# Edits to a nanobody against an SRPBCC family protein

The target was an SRPBCC family protein from Actinomycetota.

Target sequence: MGRVHVRAHGAVPPERFVAALTDFGAGREEIWGNSDPRHLAVHDRGETWAEVTEGSAAGGVWQRLRYDWSVPDEVTLEVLDSNAFGAGSRWTYRVESDGAGGCHVDLTIERVPTTTRGRVLDTLLGLGGGAWFARDLRRSLRRLESASRTPA

Starting nanobody, numbered sequentially along the chain: QVQLVETGGGSVQAGDSLTLSCAASERISSLNALGWYRQVPGKEREPVAALGVDGGNTNYADSVEGRFTISRDNAKNTMYLRMSSLKPEDTAVYYCAAPRMPRRYSYYLYWGQGTQVTVSS

All structures and effects on binding were computed, and none was tested by experiment.

## R103L and R104Q

With R103L and R104Q applied, predicted binding stayed about level. Both CDR3 arginines had sat near positive charges on the target. Gln104 kept contact with the target's Trp91 and hydrogen-bonded to its Tyr93, but Leu103 gave up contact with its Gly33 and Asn34. Gains and losses may have cancelled, and the starting design remained the baseline.

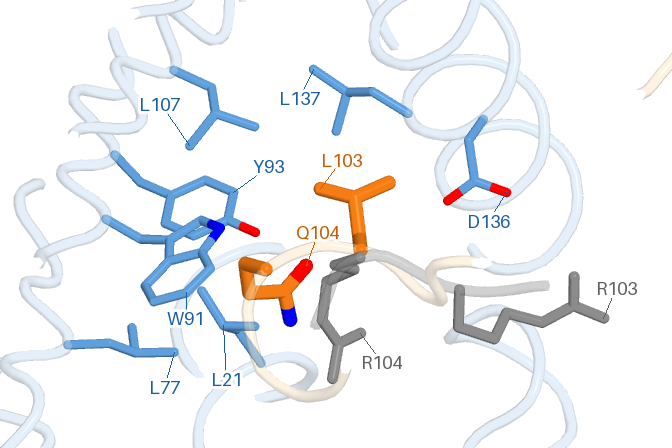
R104Q and R103L near target Trp91, Tyr93 and Asp136, with old side chains gray, new ones orange and target residues blue. In every panel, a dashed line is a polar contact in that particular model; some don't hold up in repeat predictions, and the text doesn't count them.

## A98I, P102R, Y105W and S106L

On this prediction, A98I, P102R, Y105W and S106L made binding much weaker. The mutant could not be placed reliably on the target. Among the replaced residues, only Tyr105 had made substantial contact, with the target's Glu54 and Trp91. Tryptophan may have been too large there, although every edit added bulk.

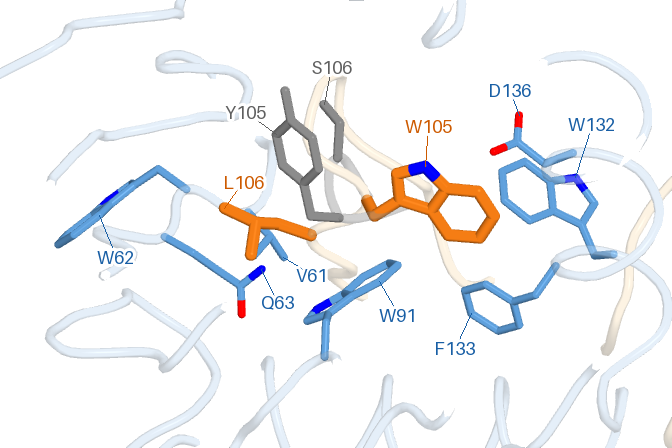
Y105W and S106L laid onto the baseline pose, near target Gln63, Trp91 and Phe133.

## Y105L and L109M

The Y105L and L109M mutant lost much of its predicted affinity, and its binding position was uncertain. Leucine removed the ring and hydroxyl that had lain beside the target's Glu54 and Trp91. Methionine replaced a branched side chain resting against the target's helical Arg117, Val120 and Leu121. Either edit could have been responsible.

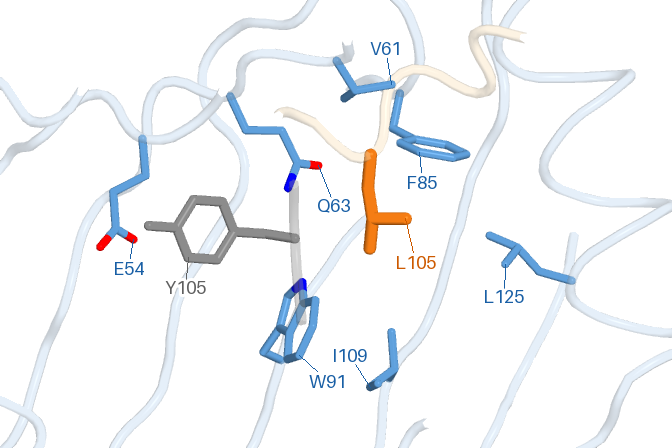
Y105L laid onto the baseline pose, near target Glu54, Gln63 and Trp91.

## G35N, G52D, Y105D and Y108I

Given G35N, G52D, Y105D and Y108I, the binder was expected to bind far worse. No dependable complex emerged. In the baseline arrangement, Asp105 would have faced the target's similarly charged Glu54. The other edits added side chains near the target's Leu124 and Leu127 and removed a ring from its Ser56 and Gly60.

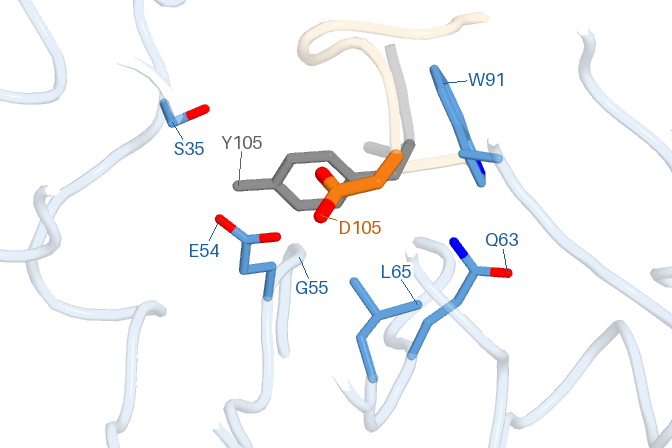
Y105D laid onto the baseline pose, near target Glu54, Gln63 and Trp91.

## P102R and L109R

P102R and L109R severely impaired modelled binding, leaving the orientation unresolved. The binder's Pro102 had made no lasting contact, though it may have shaped CDR3. Arg109 would have brought positive charge against the target's Arg117 and nonpolar Val120 and Leu121, plausibly a poor match.

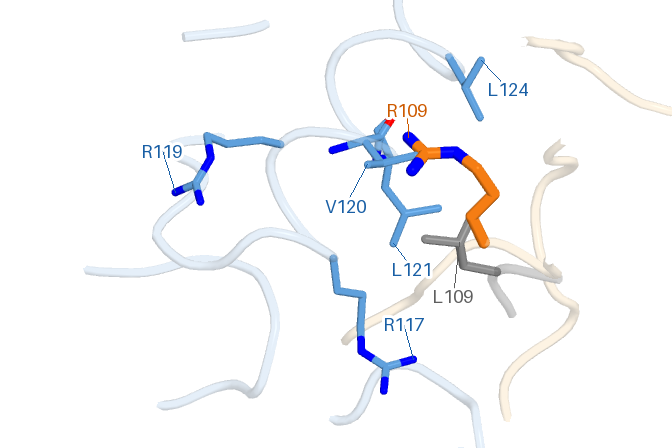
L109R laid onto the baseline pose, near target Arg117, Val120 and Leu121.

## L34T, G52R, N59H and Y107R

When L34T, G52R, N59H and Y107R were applied, predicted binding fell sharply, with no trustworthy docking. The binder's Tyr107 had nestled among the target's Val61, Phe85, Leu121, Leu125 and Phe133, with a backbone hydrogen bond to that valine. Such an oily pocket would suit arginine poorly, though the accompanying edits may have contributed.

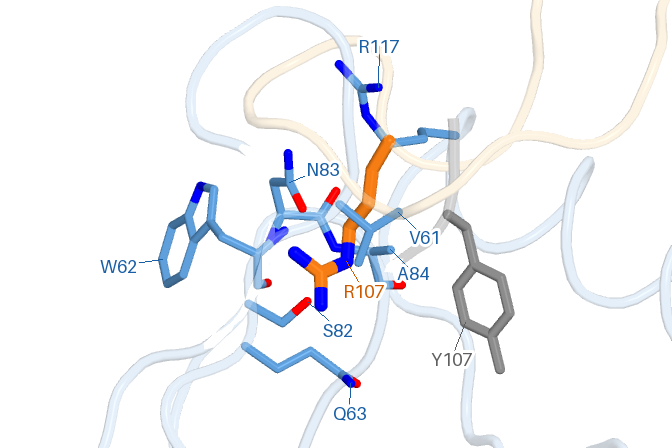
Y107R laid onto the baseline pose, near target Val61, Gln63 and Arg117.

## G52K, R103K, S106T and Y107N

By the prediction, G52K, R103K, S106T and Y107N made binding weaker. The binder adopted a different pose, in which Asn107 lay against the target's Ala57 and hydrogen-bonded to its backbone, while the other new residues only grazed the surface. Losing the aromatic anchor may have allowed the shift.

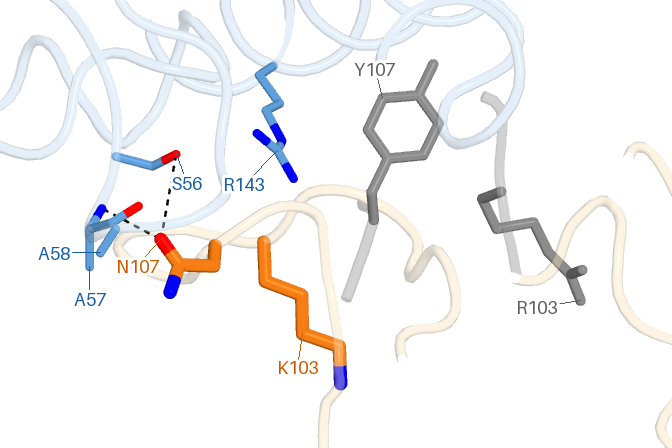
Y107N and R103K, with the old binder laid onto the new pose, near target Ser56, Ala57 and Arg143.

## M101V, R104I, Y105T and S106L

The mutant with M101V, R104I, Y105T and S106L gained predicted affinity and became the baseline. Arg104 had sat near the target's Arg28, whereas Ile104 fitted against its Trp91, Leu107, Phe133 and Asp136, a largely nonpolar setting. Thr105 retained contact with the target's Trp91, hydrogen-bonded to its Glu54 and used its own backbone to bond to the target's Gln63.

Val101 lost methionine's close contact with the target's Trp132 and Phe133, and Leu106, like the serine before it, scarcely engaged. The contacts pointed to positions 104 and 105, but no edit was isolated.

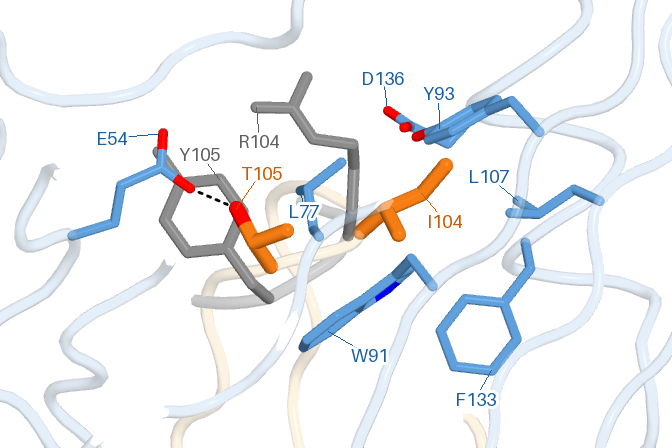
R104I and Y105T near target Glu54, Trp91, Leu107 and Phe133.

## S30I, G52M, N59M and T105F

Given S30I, G52M, N59M and T105F, the binder was predicted to bind much worse, and no convincing pose was found. Phe105 lacked the hydroxyl that had bonded to the target's Glu54 and needed more room. The remaining edits placed greasy side chains near the target's Trp132 and Leu127, with unknown individual effects.

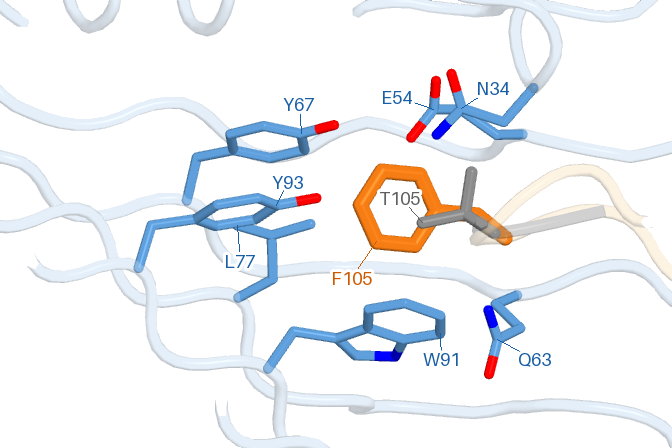
T105F near target Glu54, Gln63 and Trp91.

## G52A

G52A made little difference to computed binding. The added CDR2 methyl group met the target's Leu127, which glycine had only brushed, and the binder's Asn57 also engaged that leucine. However, the binder's Asn59 lost it, and Tyr107 lost the target's Phe133. Contacts seemed merely to have been traded, and the edit was not kept.

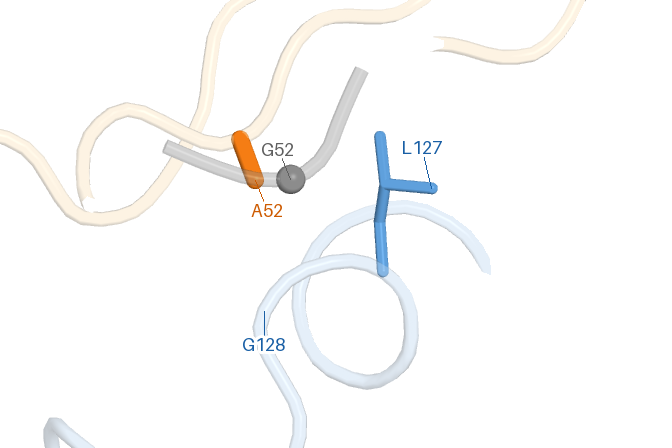
G52A beside target Leu127 and Gly128.

## N57K and P99L

With N57K and P99L applied, predicted binding went up, and both were carried forward. Pro99 had touched the target's Leu124 and Leu125, and Leu99 also reached its Leu121, apparently fitting this nonpolar helix face more fully. In CDR2, Lys57 lay along the target's Leu127, which asparagine had scarcely reached. The binder's Ile104 and Leu109 also gained backbone hydrogen bonds, to the target's Asp136 and Gly59 respectively. The edits' shares could not be separated.

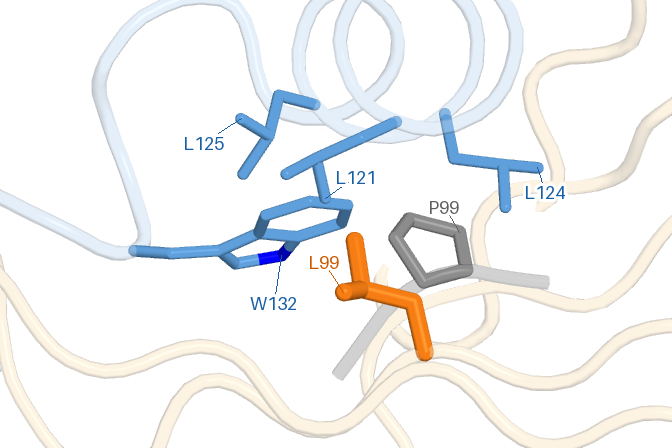
P99L near target Leu121, Leu124, Leu125 and Trp132.

## I104M, L106M, Y107I and Y108M

On this prediction, I104M, L106M, Y107I and Y108M made binding far weaker. Met104 lost isoleucine's backbone hydrogen bonds and its reach to the target's Leu107 and Leu137. Ile107 touched only the target's Val61 and Leu121, and Met108 lost tyrosine's hydrogen bond to the target's His39. All the replacements were hydrophobic, suggesting that shape and polar groups mattered too.

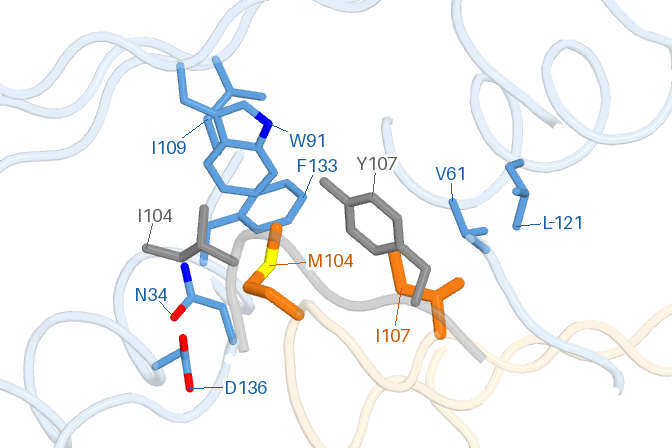
I104M and Y107I near target Val61, Trp91, Leu121 and Phe133.

## D54R, T58D, L99T and P102L

The D54R, T58D, L99T and P102L mutant lost predicted affinity. In CDR2, Asp54 had formed a salt bridge with the target's Arg135, and arginine put like charges together instead. The shorter Thr99 kept only the target's Leu124 from the leucine patch. Both losses were plausible causes, while Asp58 and Leu102 offered almost no contact in return.

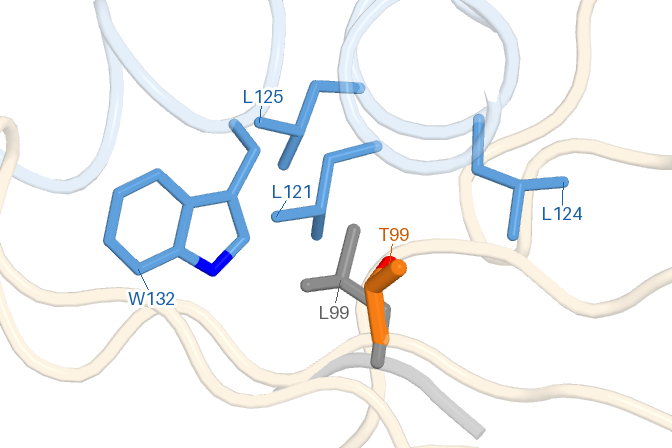
L99T near target Leu121, Leu124 and Leu125.

## Y108G

Given Y108G alone, the binder was expected to bind worse. Tyr108 had rested against the target's Ser35 and Gly59 and hydrogen-bonded to its His39. Glycine left only a faint contact, and the binder's neighbouring Leu109 lost its backbone bond to the target's Gly59. The tyrosine therefore appeared both to grip the target and to steady this stretch of CDR3.

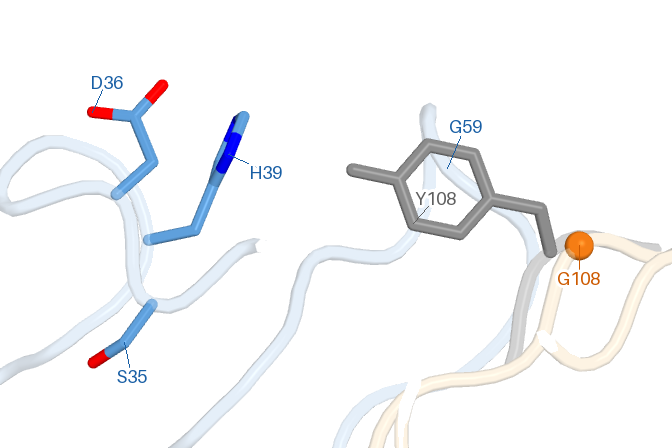
Y108G near target Ser35, His39 and Gly59.

## K57L, L99W, R103W and Y108L

K57L, L99W, R103W and Y108L greatly impaired predicted binding. Trp99 added contact with the target's Trp132, but Leu57 drew back from its Leu127 and Leu108 lost the bond to its His39. Trp103 lacked the salt bridge that arginine had by then formed with the target's Glu54. The binder's Ile104 also lost the target's Trp91, Leu107 and Leu137, perhaps displaced by the bulky new rings.

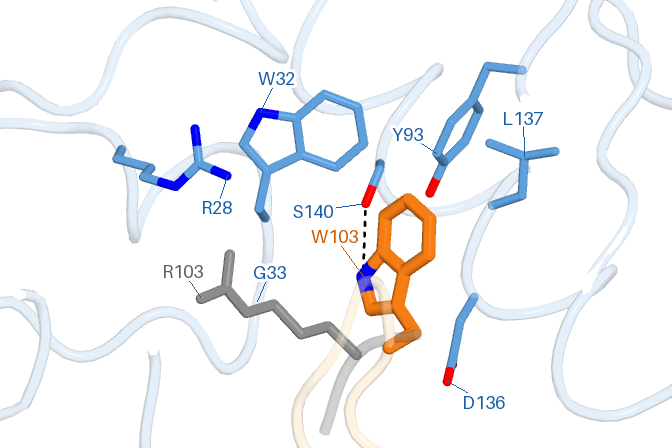
R103W near target Arg28, Trp32 and Asp136.

## A33F and L99F

When A33F and L99F were applied, modelled binding dropped steeply. In CDR1, Phe33 reached the target's Leu125 but lost its Trp132, while Phe99 gave up that same leucine. The binder's Ile104 and framework Glu44 lost hydrogen bonds to the target's Asp136 and Thr116, respectively. The rings may have crowded each other against the helix.

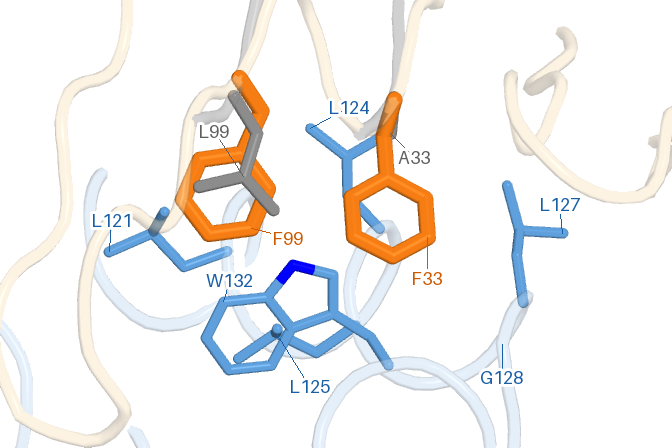
L99F and A33F near target Leu121, Leu124, Leu125 and Trp132.

## R103G

By the prediction, R103G made binding stronger, and this mutant became the baseline. Arg103 had formed a salt bridge with the target's Glu54 and a hydrogen bond to its Trp32 backbone, but had also sat near its Arg28. Glycine made hardly any contact, yet the binder's Val101 now met the target's Trp132 and Phe133, and Thr105 bonded to the target's Asn34. Since mutants with uncharged leucine or tryptophan here had not improved, room or flexibility may have mattered beyond charge removal.

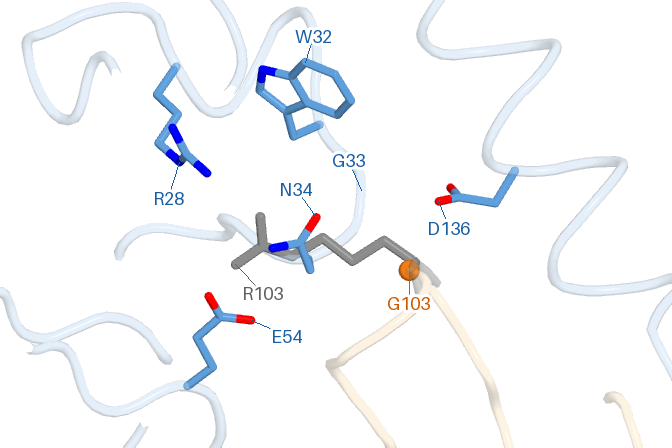
R103G near target Arg28, Trp32, Asn34 and Glu54.

## G103P, I104L, T105S and Y108S

The G103P, I104L, T105S and Y108S mutant suffered a large loss of predicted affinity and was not kept. Pro103 touched more of the target than glycine had, but Leu104 left isoleucine's site for the target's Leu21 and Trp32. Ser105 bonded to the target's Gln63 while losing its Asn34 and Glu54, and Ser108 abandoned the target's His39 and Gly59. A stiffer backbone and altered branching may together have reshaped the loop.

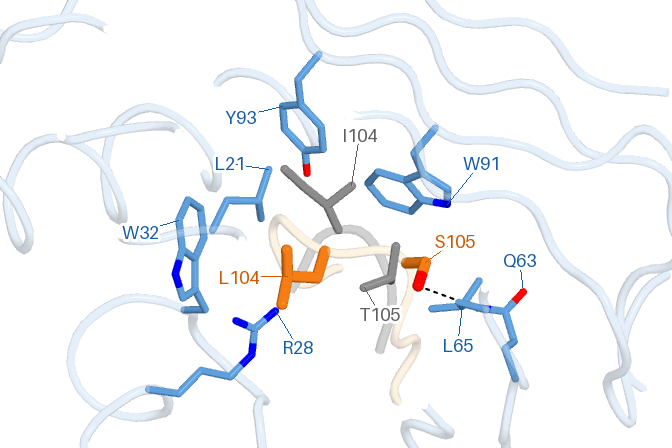
I104L and T105S near target Leu21, Trp32, Gln63 and Trp91.

## The resulting design

The best design carried N57K, P99L, M101V, R103G, R104I, Y105T and S106L. Its interface was modelled with confidence, and it was predicted to bind far better than the start.

Final sequence: QVQLVETGGGSVQAGDSLTLSCAASERISSLNALGWYRQVPGKEREPVAALGVDGGKTNYADSVEGRFTISRDNAKNTMYLRMSSLKPEDTAVYYCAALRVPGITLYYLYWGQGTQVTVSS

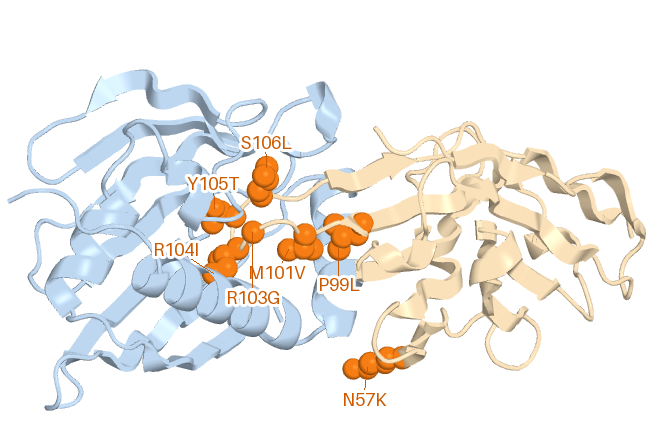
The final complex, with the target pale blue, the binder pale orange and side chains that differ from the start as orange spheres.

## What the predictions favored

CDR3 carried most of the interface. The predictions favored a medium aliphatic side chain, Leu99, on the target's helical leucines, and branched Ile104 against its Leu107, Phe133 and Leu137. They favored a compact hydrogen-bonding residue, Thr105, beside the target's Glu54, and Gly103 where the loop seemed to need freedom. The binder's Tyr107 filled a hydrophobic pocket, while Tyr108 and Leu109 held the target's Gly59 loop.

Around this core, the binder's Asp54 paired with the target's Arg135, Lys57 lay along the target's Leu127, and framework Glu44 paired with the target's Arg119. Framework Tyr37 and Trp111 covered the target's Val120.

The predictions argued against aromatic rings at binder position 99, positive charge at 54 or 109, and replacing Ile104, Thr105 or either CDR3 tyrosine at 107 and 108, even conservatively. Among these preferences, only Gly103 and Tyr108 rested on single edits, and the others were inferred from combinations.